# A nanobody at the surface of a bacterial N-acetyltransferase

The surface this nanobody covers spans loop, strand and helix on its target, a bacterial N-acetyltransferase. A loop presents a proline and a phenylalanine side by side, the strands mix charged, polar and aliphatic groups, and a helix contributes an arginine.

Target sequence: MKVKAFMPLLEKYQDYETSPANETVERIITQINQPFTDYFIIRNFEVAVGGIRVVKKDTKIYRVSPIFIMPEHQGKGIAQKAFALIEEIYDDAKSWELDTIMQEEGNCYLYEKIGYKKTGETKAINDKITIVSYKKHL

Starting nanobody: EVQLVESGGGLVQPGRSLTLSCAASGSTIEDYEMGWYRQAPGKQRELVAAIRGRLKEYADSVKGRFTISRDNAKNSIYLQMNSLRPEDTALYYCARLPDDYYDLDYWGQGTQVTVSS

Numbering runs sequentially along each chain, without an antibody scheme. At the outset, the binder's CDR2 loop, helped by CDR1 and the framework, surrounds target Pro35 and Phe36, while CDR3 reaches target Arg27, Arg63, Ser65 and Ile131.

All structures and outcomes here are computed predictions, not measurements. Each step alters the running best and is judged against it.

## 1. R54Q/Y101G

R54Q/Y101G is worth a look, because it leaves predicted binding about where it was. Binder Arg54 gives up its salt bridge to target Asp58, and glycine at 101 loses the tyrosine's contacts with target Pro20 and Pro66, along with its backbone hydrogen bonds. Neither original side chain seems essential, though a new salt bridge from binder Asp103 to target Lys123 may compensate. The starting design stays.

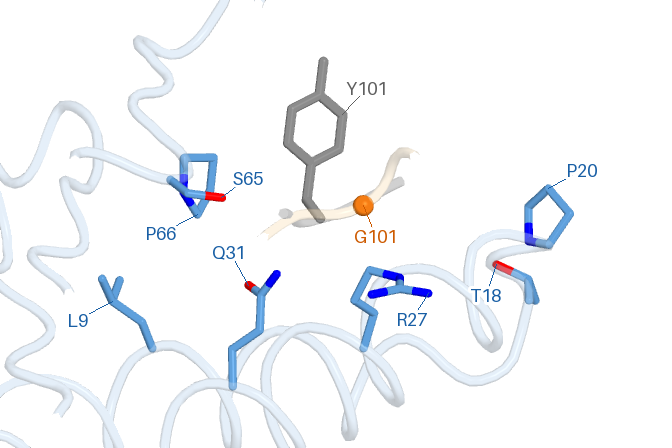
Y101G, with the old side chain in gray, the new residue in orange, and target residues including Pro20, Arg27 and Pro66 in blue. The close-ups each come from a single predicted structure, whose polar contacts are dashed; some don't hold up in repeat predictions, and the text doesn't count them.

## 2. L55A/E57D

With L55A/E57D in place, the target is predicted to be engaged less well than by the running best. Binder Leu55 and Glu57 both rest against target Phe36, and both replacements are shorter. They may leave the ring less well covered, but the variant cannot be placed reliably, and it is dropped.

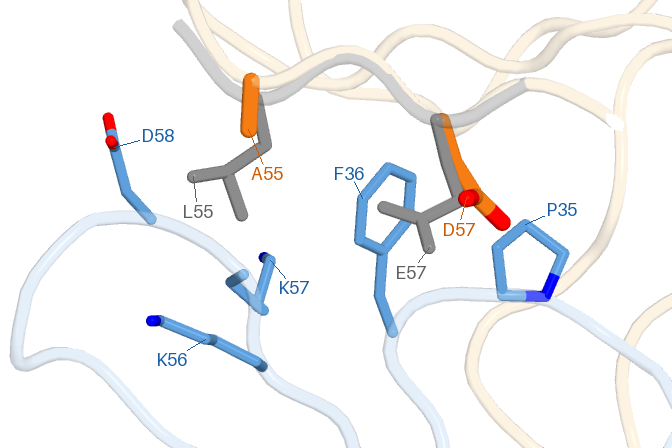
L55A/E57D laid onto the earlier design's pose, beside target Pro35, Phe36 and Asp58.

## 3. D100Q/D103W

In a word, the forecast for D100Q/D103W is worse. In the running best, binder Asp100 pairs with target Arg63, and binder Asp103 makes a backbone hydrogen bond to target Arg27. Losing both acids near these arginines could be costly, as could tryptophan's bulk. The pose is too uncertain to decide, and neither replacement is kept.

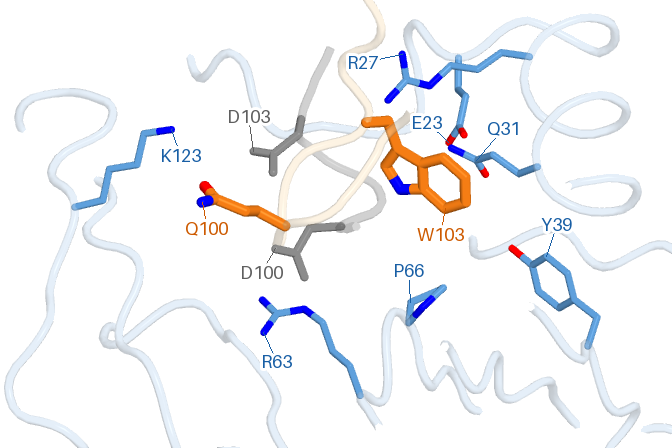
D100Q/D103W laid onto the earlier design's pose, near target Arg27, Arg63 and Lys123.

## 4. K56E/D100T

The note beside K56E/D100T reads: probably neutral, by computation. Binder position 56 only grazes target Phe36 with either charge. Binder Thr100 trades the aspartate's bonds to target Arg63 and Ser65 for a backbone hydrogen bond to Arg27, and binder Glu57 gains a hydrogen bond to the backbone of target Phe36. The salt bridge at 100 therefore looks dispensable. The running best is unchanged.

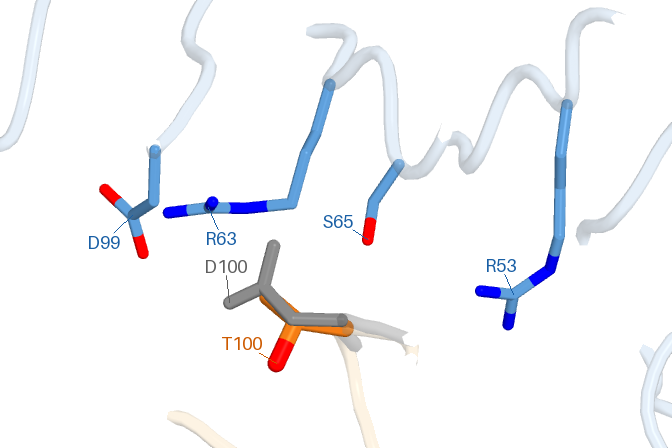
D100T among target Arg63, Ser65 and Asp99.

## 5. I51T/D99R

In silico, the affinity of I51T/D99R declines relative to the running best. Binder Ile51 hardly meets the target, whereas binder Asp99 forms a salt bridge with target Lys57 and lies against Arg63. Charge reversal between these bases is the likelier culprit, although no dependable pose confirms it. The pair is discarded.

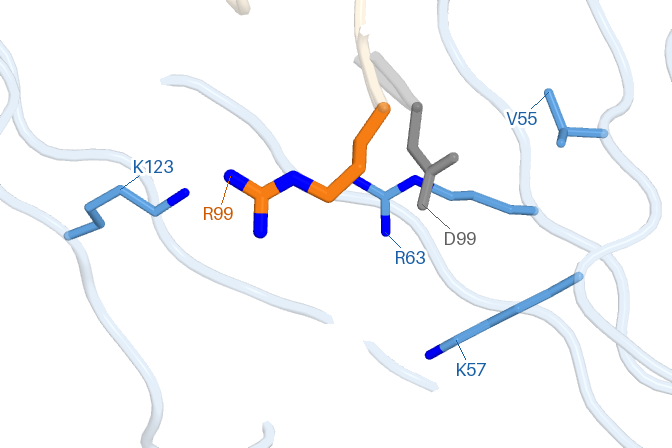
D99R with target Lys57, Arg63 and Lys123.

## 6. E33D/R54A

When E33D/R54A is introduced, the modelled complex is weaker. Beforehand, binder Glu33 hydrogen-bonds to target Gln34 and touches Pro35 and Phe36, while binder Arg54 pairs with target Asp58. The variant's own contacts are unresolved. Since step 1 tolerates losing Arg54, suspicion falls on the shortened acid at 33. Neither change survives.

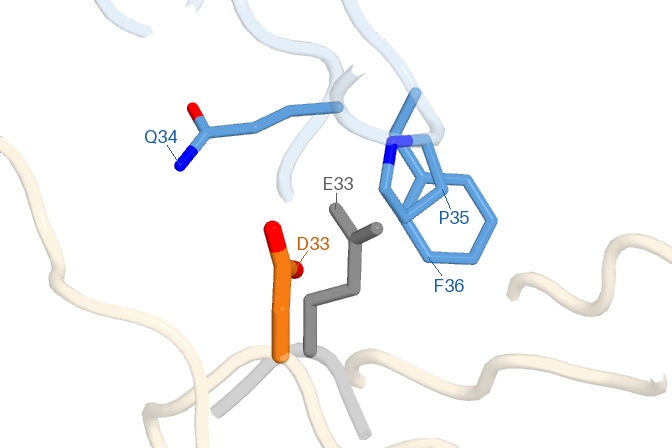
E33D beside target Gln34, Pro35 and Phe36.

## 7. A50I/D100Y

A50I/D100Y deserves a look, because it impairs predicted binding. Binder Ala50 sits against target Pro35 and Phe36, and binder Asp100 against target Ser65. Both replacements add bulk where room may be scarce, but without a trustworthy pose, crowding remains a conjecture. The starting design still leads.

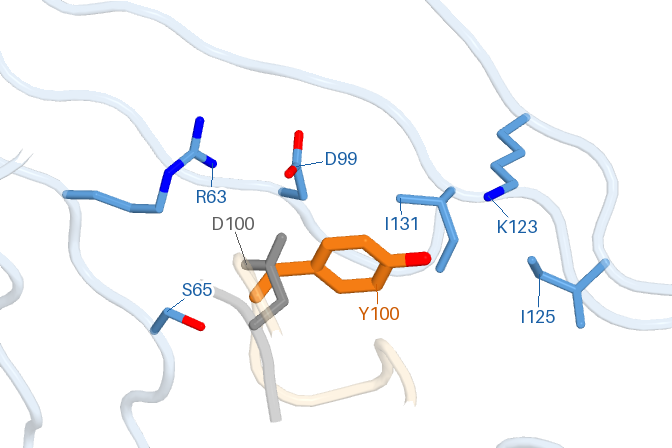
D100Y near target Arg63, Ser65 and Asp99.

## 8. L97F/Y101Q

With L97F/Y101Q in place, the target is predicted to be engaged better than by the running best. Binder Phe97 keeps the contact with target Gln34 and extends to Thr30. Binder Gln101 leaves target Pro20 but stays against Pro66 and adds a side-chain hydrogen bond to Ser65, as binder Asp100 loses its bonds to target Arg63 and Ser65. The broader ring, the amide or both may account for the gain. This variant becomes the running best.

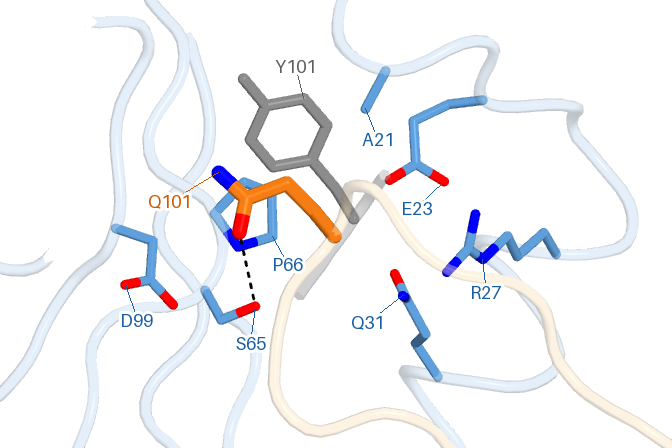
Y101Q with target Arg27, Ser65 and Pro66.

## 9. Q101Y/D105Y

One word sums up the prediction for Q101Y/D105Y: worse. It removes both the binder amide that bonds to target Ser65 and binder Asp105, which now forms a salt bridge with target Arg27. Either loss could matter, and no reliable arrangement emerges to separate them. Both replacements are set aside.

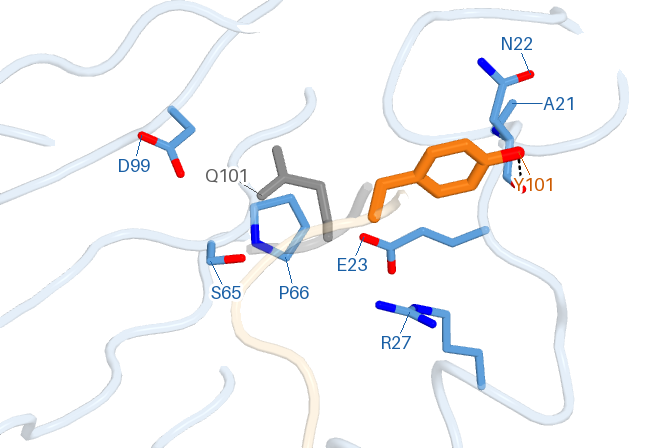
Q101Y near target Glu23, Ser65 and Pro66.

## 10. Q101Y/D103L

The annotation for Q101Y/D103L reads: probably a worse binder, as modelled. Binder Leu103 preserves the backbone hydrogen bond to target Arg27, but binder Tyr101 lacks glutamine's side-chain bond to target Ser65. Binder Tyr102 also leaves target Ile101, and binder Arg52 approaches the like charge of target Lys57. New salt bridges to target Arg63 apparently fail to compensate, and the running best stands.

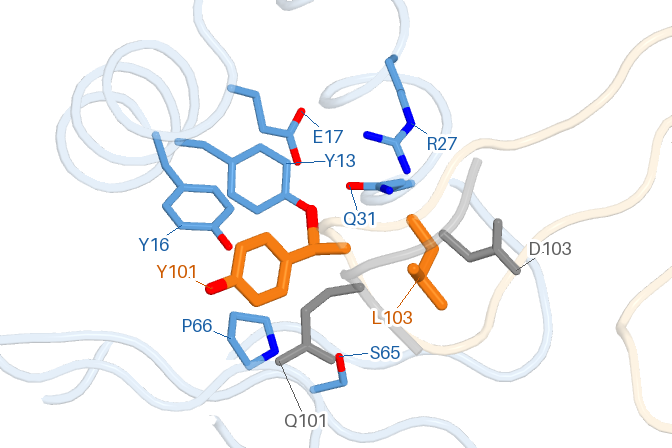
Q101Y/D103L with target Arg27, Gln31, Ser65 and Pro66.

## 11. K56I/D100S

In silico, the affinity of K56I/D100S improves over the running best. Binder position 56 remains peripheral. At binder position 100, an acid lying close to the target's Asp99 gives way to a hydroxyl that hydrogen-bonds to it. Turning repulsion into attraction is a plausible explanation, though the replacements are not tested apart. Both are carried forward.

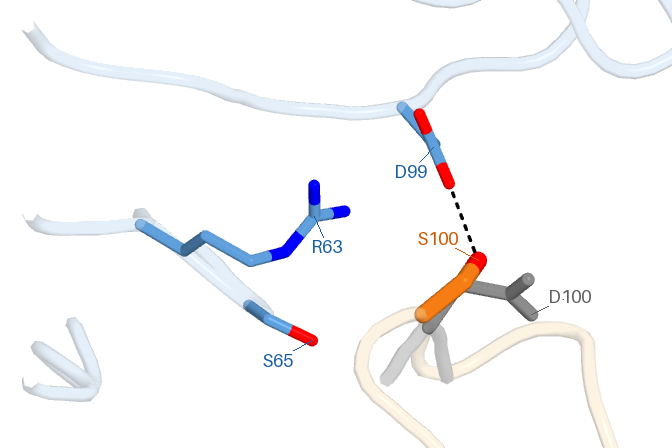
D100S beside target Arg63, Ser65 and Asp99.

## 12. R52S/R54S

When R52S/R54S is introduced, the predicted complex is tighter. Binder Ser52 retains the contact with target Phe36 and the hydrogen bond to the backbone of target Lys57. Binder Ser54 holds target Asp58 through hydrogen bonds in place of a salt bridge. Binder Leu55 also settles against Asp58, and binder Asp99 regains its salt bridge to Lys57. Less bulk and positive charge near that lysine may ease the fit. This is the new running best.

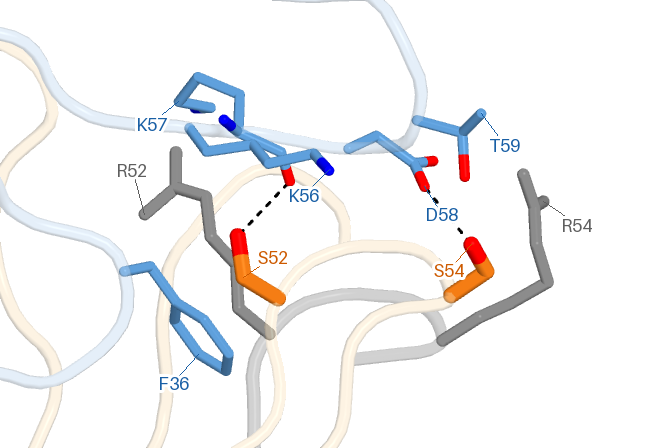
R52S/R54S with target Phe36, Lys57 and Asp58.

## 13. E33D/S100R

E33D/S100R merits attention, because it greatly impairs predicted binding. Salt bridges do form, from binder Asp33 to target Lys57 and from binder Arg100 to target Glu121. However, the new arginine sits near the like charge of target Arg63, and binder Tyr102 loses touch with target Thr100. Repulsion may contribute, as may E33D, which also features in step 6. The pair is dropped.

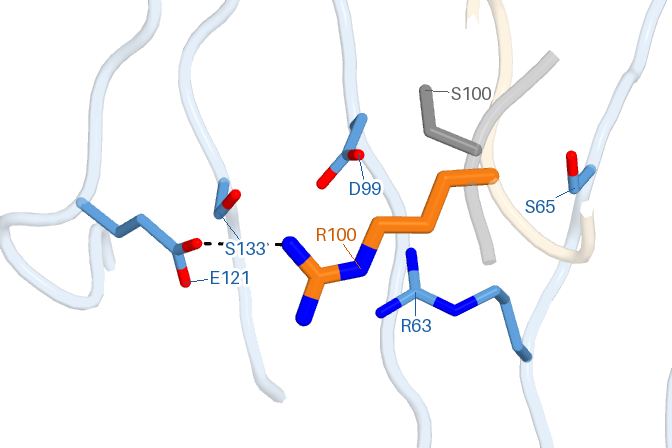
S100R among target Arg63, Asp99 and Glu121.

## 14. I56V/Y102L

With I56V/Y102L in place, modelled engagement falls below that of the running best. Binder position 56 again only brushes the target. Binder Tyr102 spreads across target Asp99, Thr100, Ile101 and Ile131, whereas leucine reaches only Ile131. The binder's Ser100 and Asp103 also lose their respective bonds to target Asp99 and Lys123, suggesting that the ring steadies this stretch of CDR3. The running best is retained.

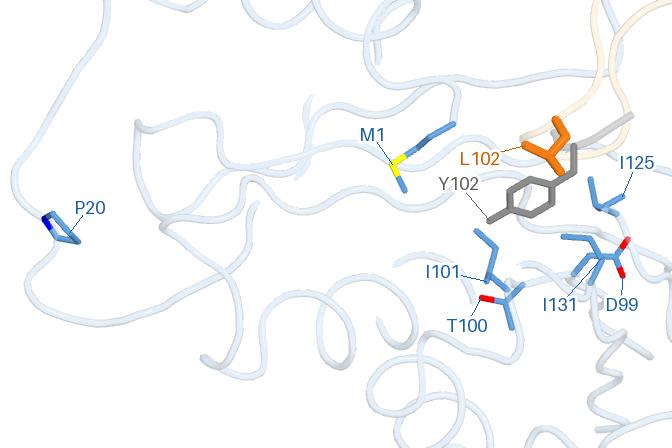
Y102L with target Asp99, Thr100, Ile101 and Ile131.

## 15. S52D/Q101D

Put briefly, the prediction for S52D/Q101D is far worse. Binder Asp52 gains a salt bridge to target Lys57, and binder Asp101 still bonds to target Ser65, but the binder's Ser54 and Leu55 lose contacts with target Asp58. Carboxylates are costly to strip of water, and the target's own acids may repel them, which could outweigh the new pairing. Neither is adopted.

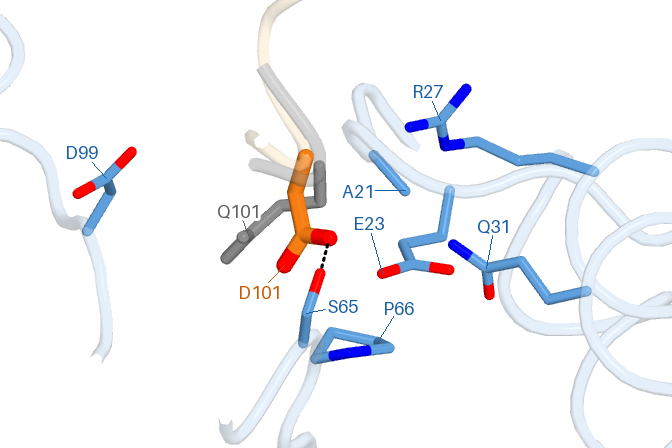
Q101D near target Arg27, Ser65, Pro66 and Asp99.

## 16. S100E/Q101Y

The note on S100E/Q101Y reads: expected to bind less well. Binder Glu100 pairs with target Arg63 but brings negative charge back beside target Asp99. Binder Tyr101 recovers target Pro20, while binder Tyr102 withdraws from target Asp99, Thr100 and Ile101. As in step 10, tyrosine at 101 accompanies a poorer seat for its neighbor, a possible cause of the decline. The variant is not kept.

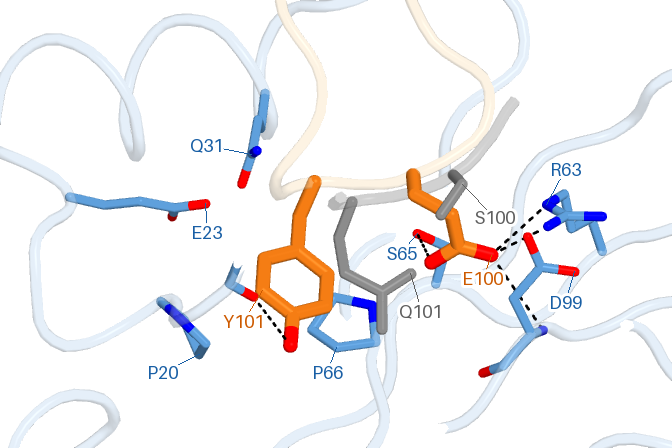
S100E/Q101Y with target Pro20, Arg63, Ser65 and Asp99.

## 17. S52E/Y102F

In silico, the affinity of S52E/Y102F falls far below that of the running best. Binder Phe102 touches the same residues as tyrosine, and binder Glu52 adds a salt bridge to target Lys57, so the contacts do not explain the drop. The parallel with step 15 suggests that an acid at 52 is unfavorable, but the missing hydroxyl at 102 could also count. Both replacements are rejected.

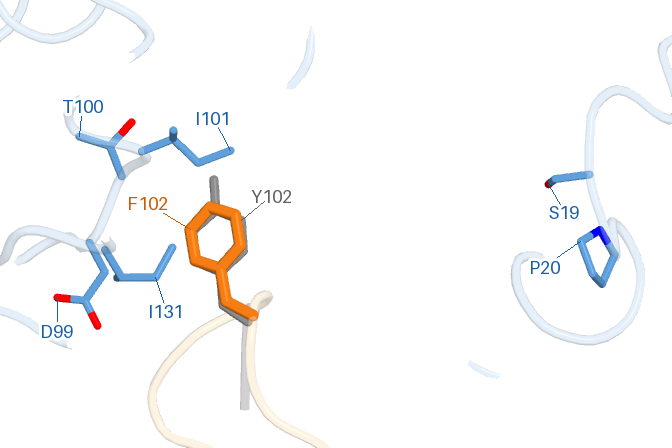
Y102F beside target Asp99, Thr100, Ile101 and Ile131.

## What the target asks of a binder

The best design overall comes from step 12 and carries R52S/R54S/K56I/L97F/D100S/Y101Q. It is predicted to bind far better than the start, with moderate confidence in its interface.

Final nanobody: EVQLVESGGGLVQPGRSLTLSCAASGSTIEDYEMGWYRQAPGKQRELVAAISGSLIEYADSVKGRFTISRDNAKNSIYLQMNSLRPEDTALYYCARFPDSQYDLDYWGQGTQVTVSS

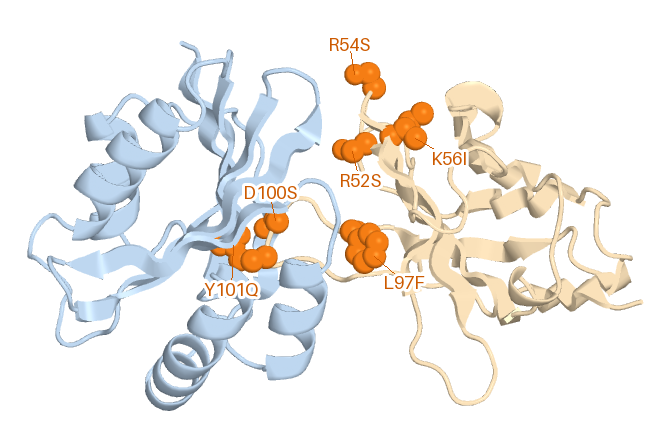
The final complex, with the target in pale blue, the binder in pale orange and the side chains that differ from the start as orange spheres.

Because replacements come in pairs, preferences at single positions are inferences. Around target Pro35 and Phe36, the predictions favor keeping the cover supplied by binder Glu33, Leu47, Ala50, Leu55 and Glu57, with an aromatic binder Phe97 against target Gln34. Small, neutral, polar residues at binder positions 52 and 54 suit target Lys57 and Asp58.

In CDR3, they favor an acid at 99 for target Lys57, serine at 100 for target Asp99, and an amide at 101 for target Ser65. A tyrosine at 102 covers target Ile101 and Ile131, and an acid at 103 meets target Lys123.

They weigh against shortening binder residues 33, 55 and 57, placing long or bulky side chains at 100, reversing the charge at 99, removing the ring at 102 and putting an acid at 52. An added salt bridge is a poor guide on this mixed surface: each of the steepest predicted declines comes with a new one to target Lys57.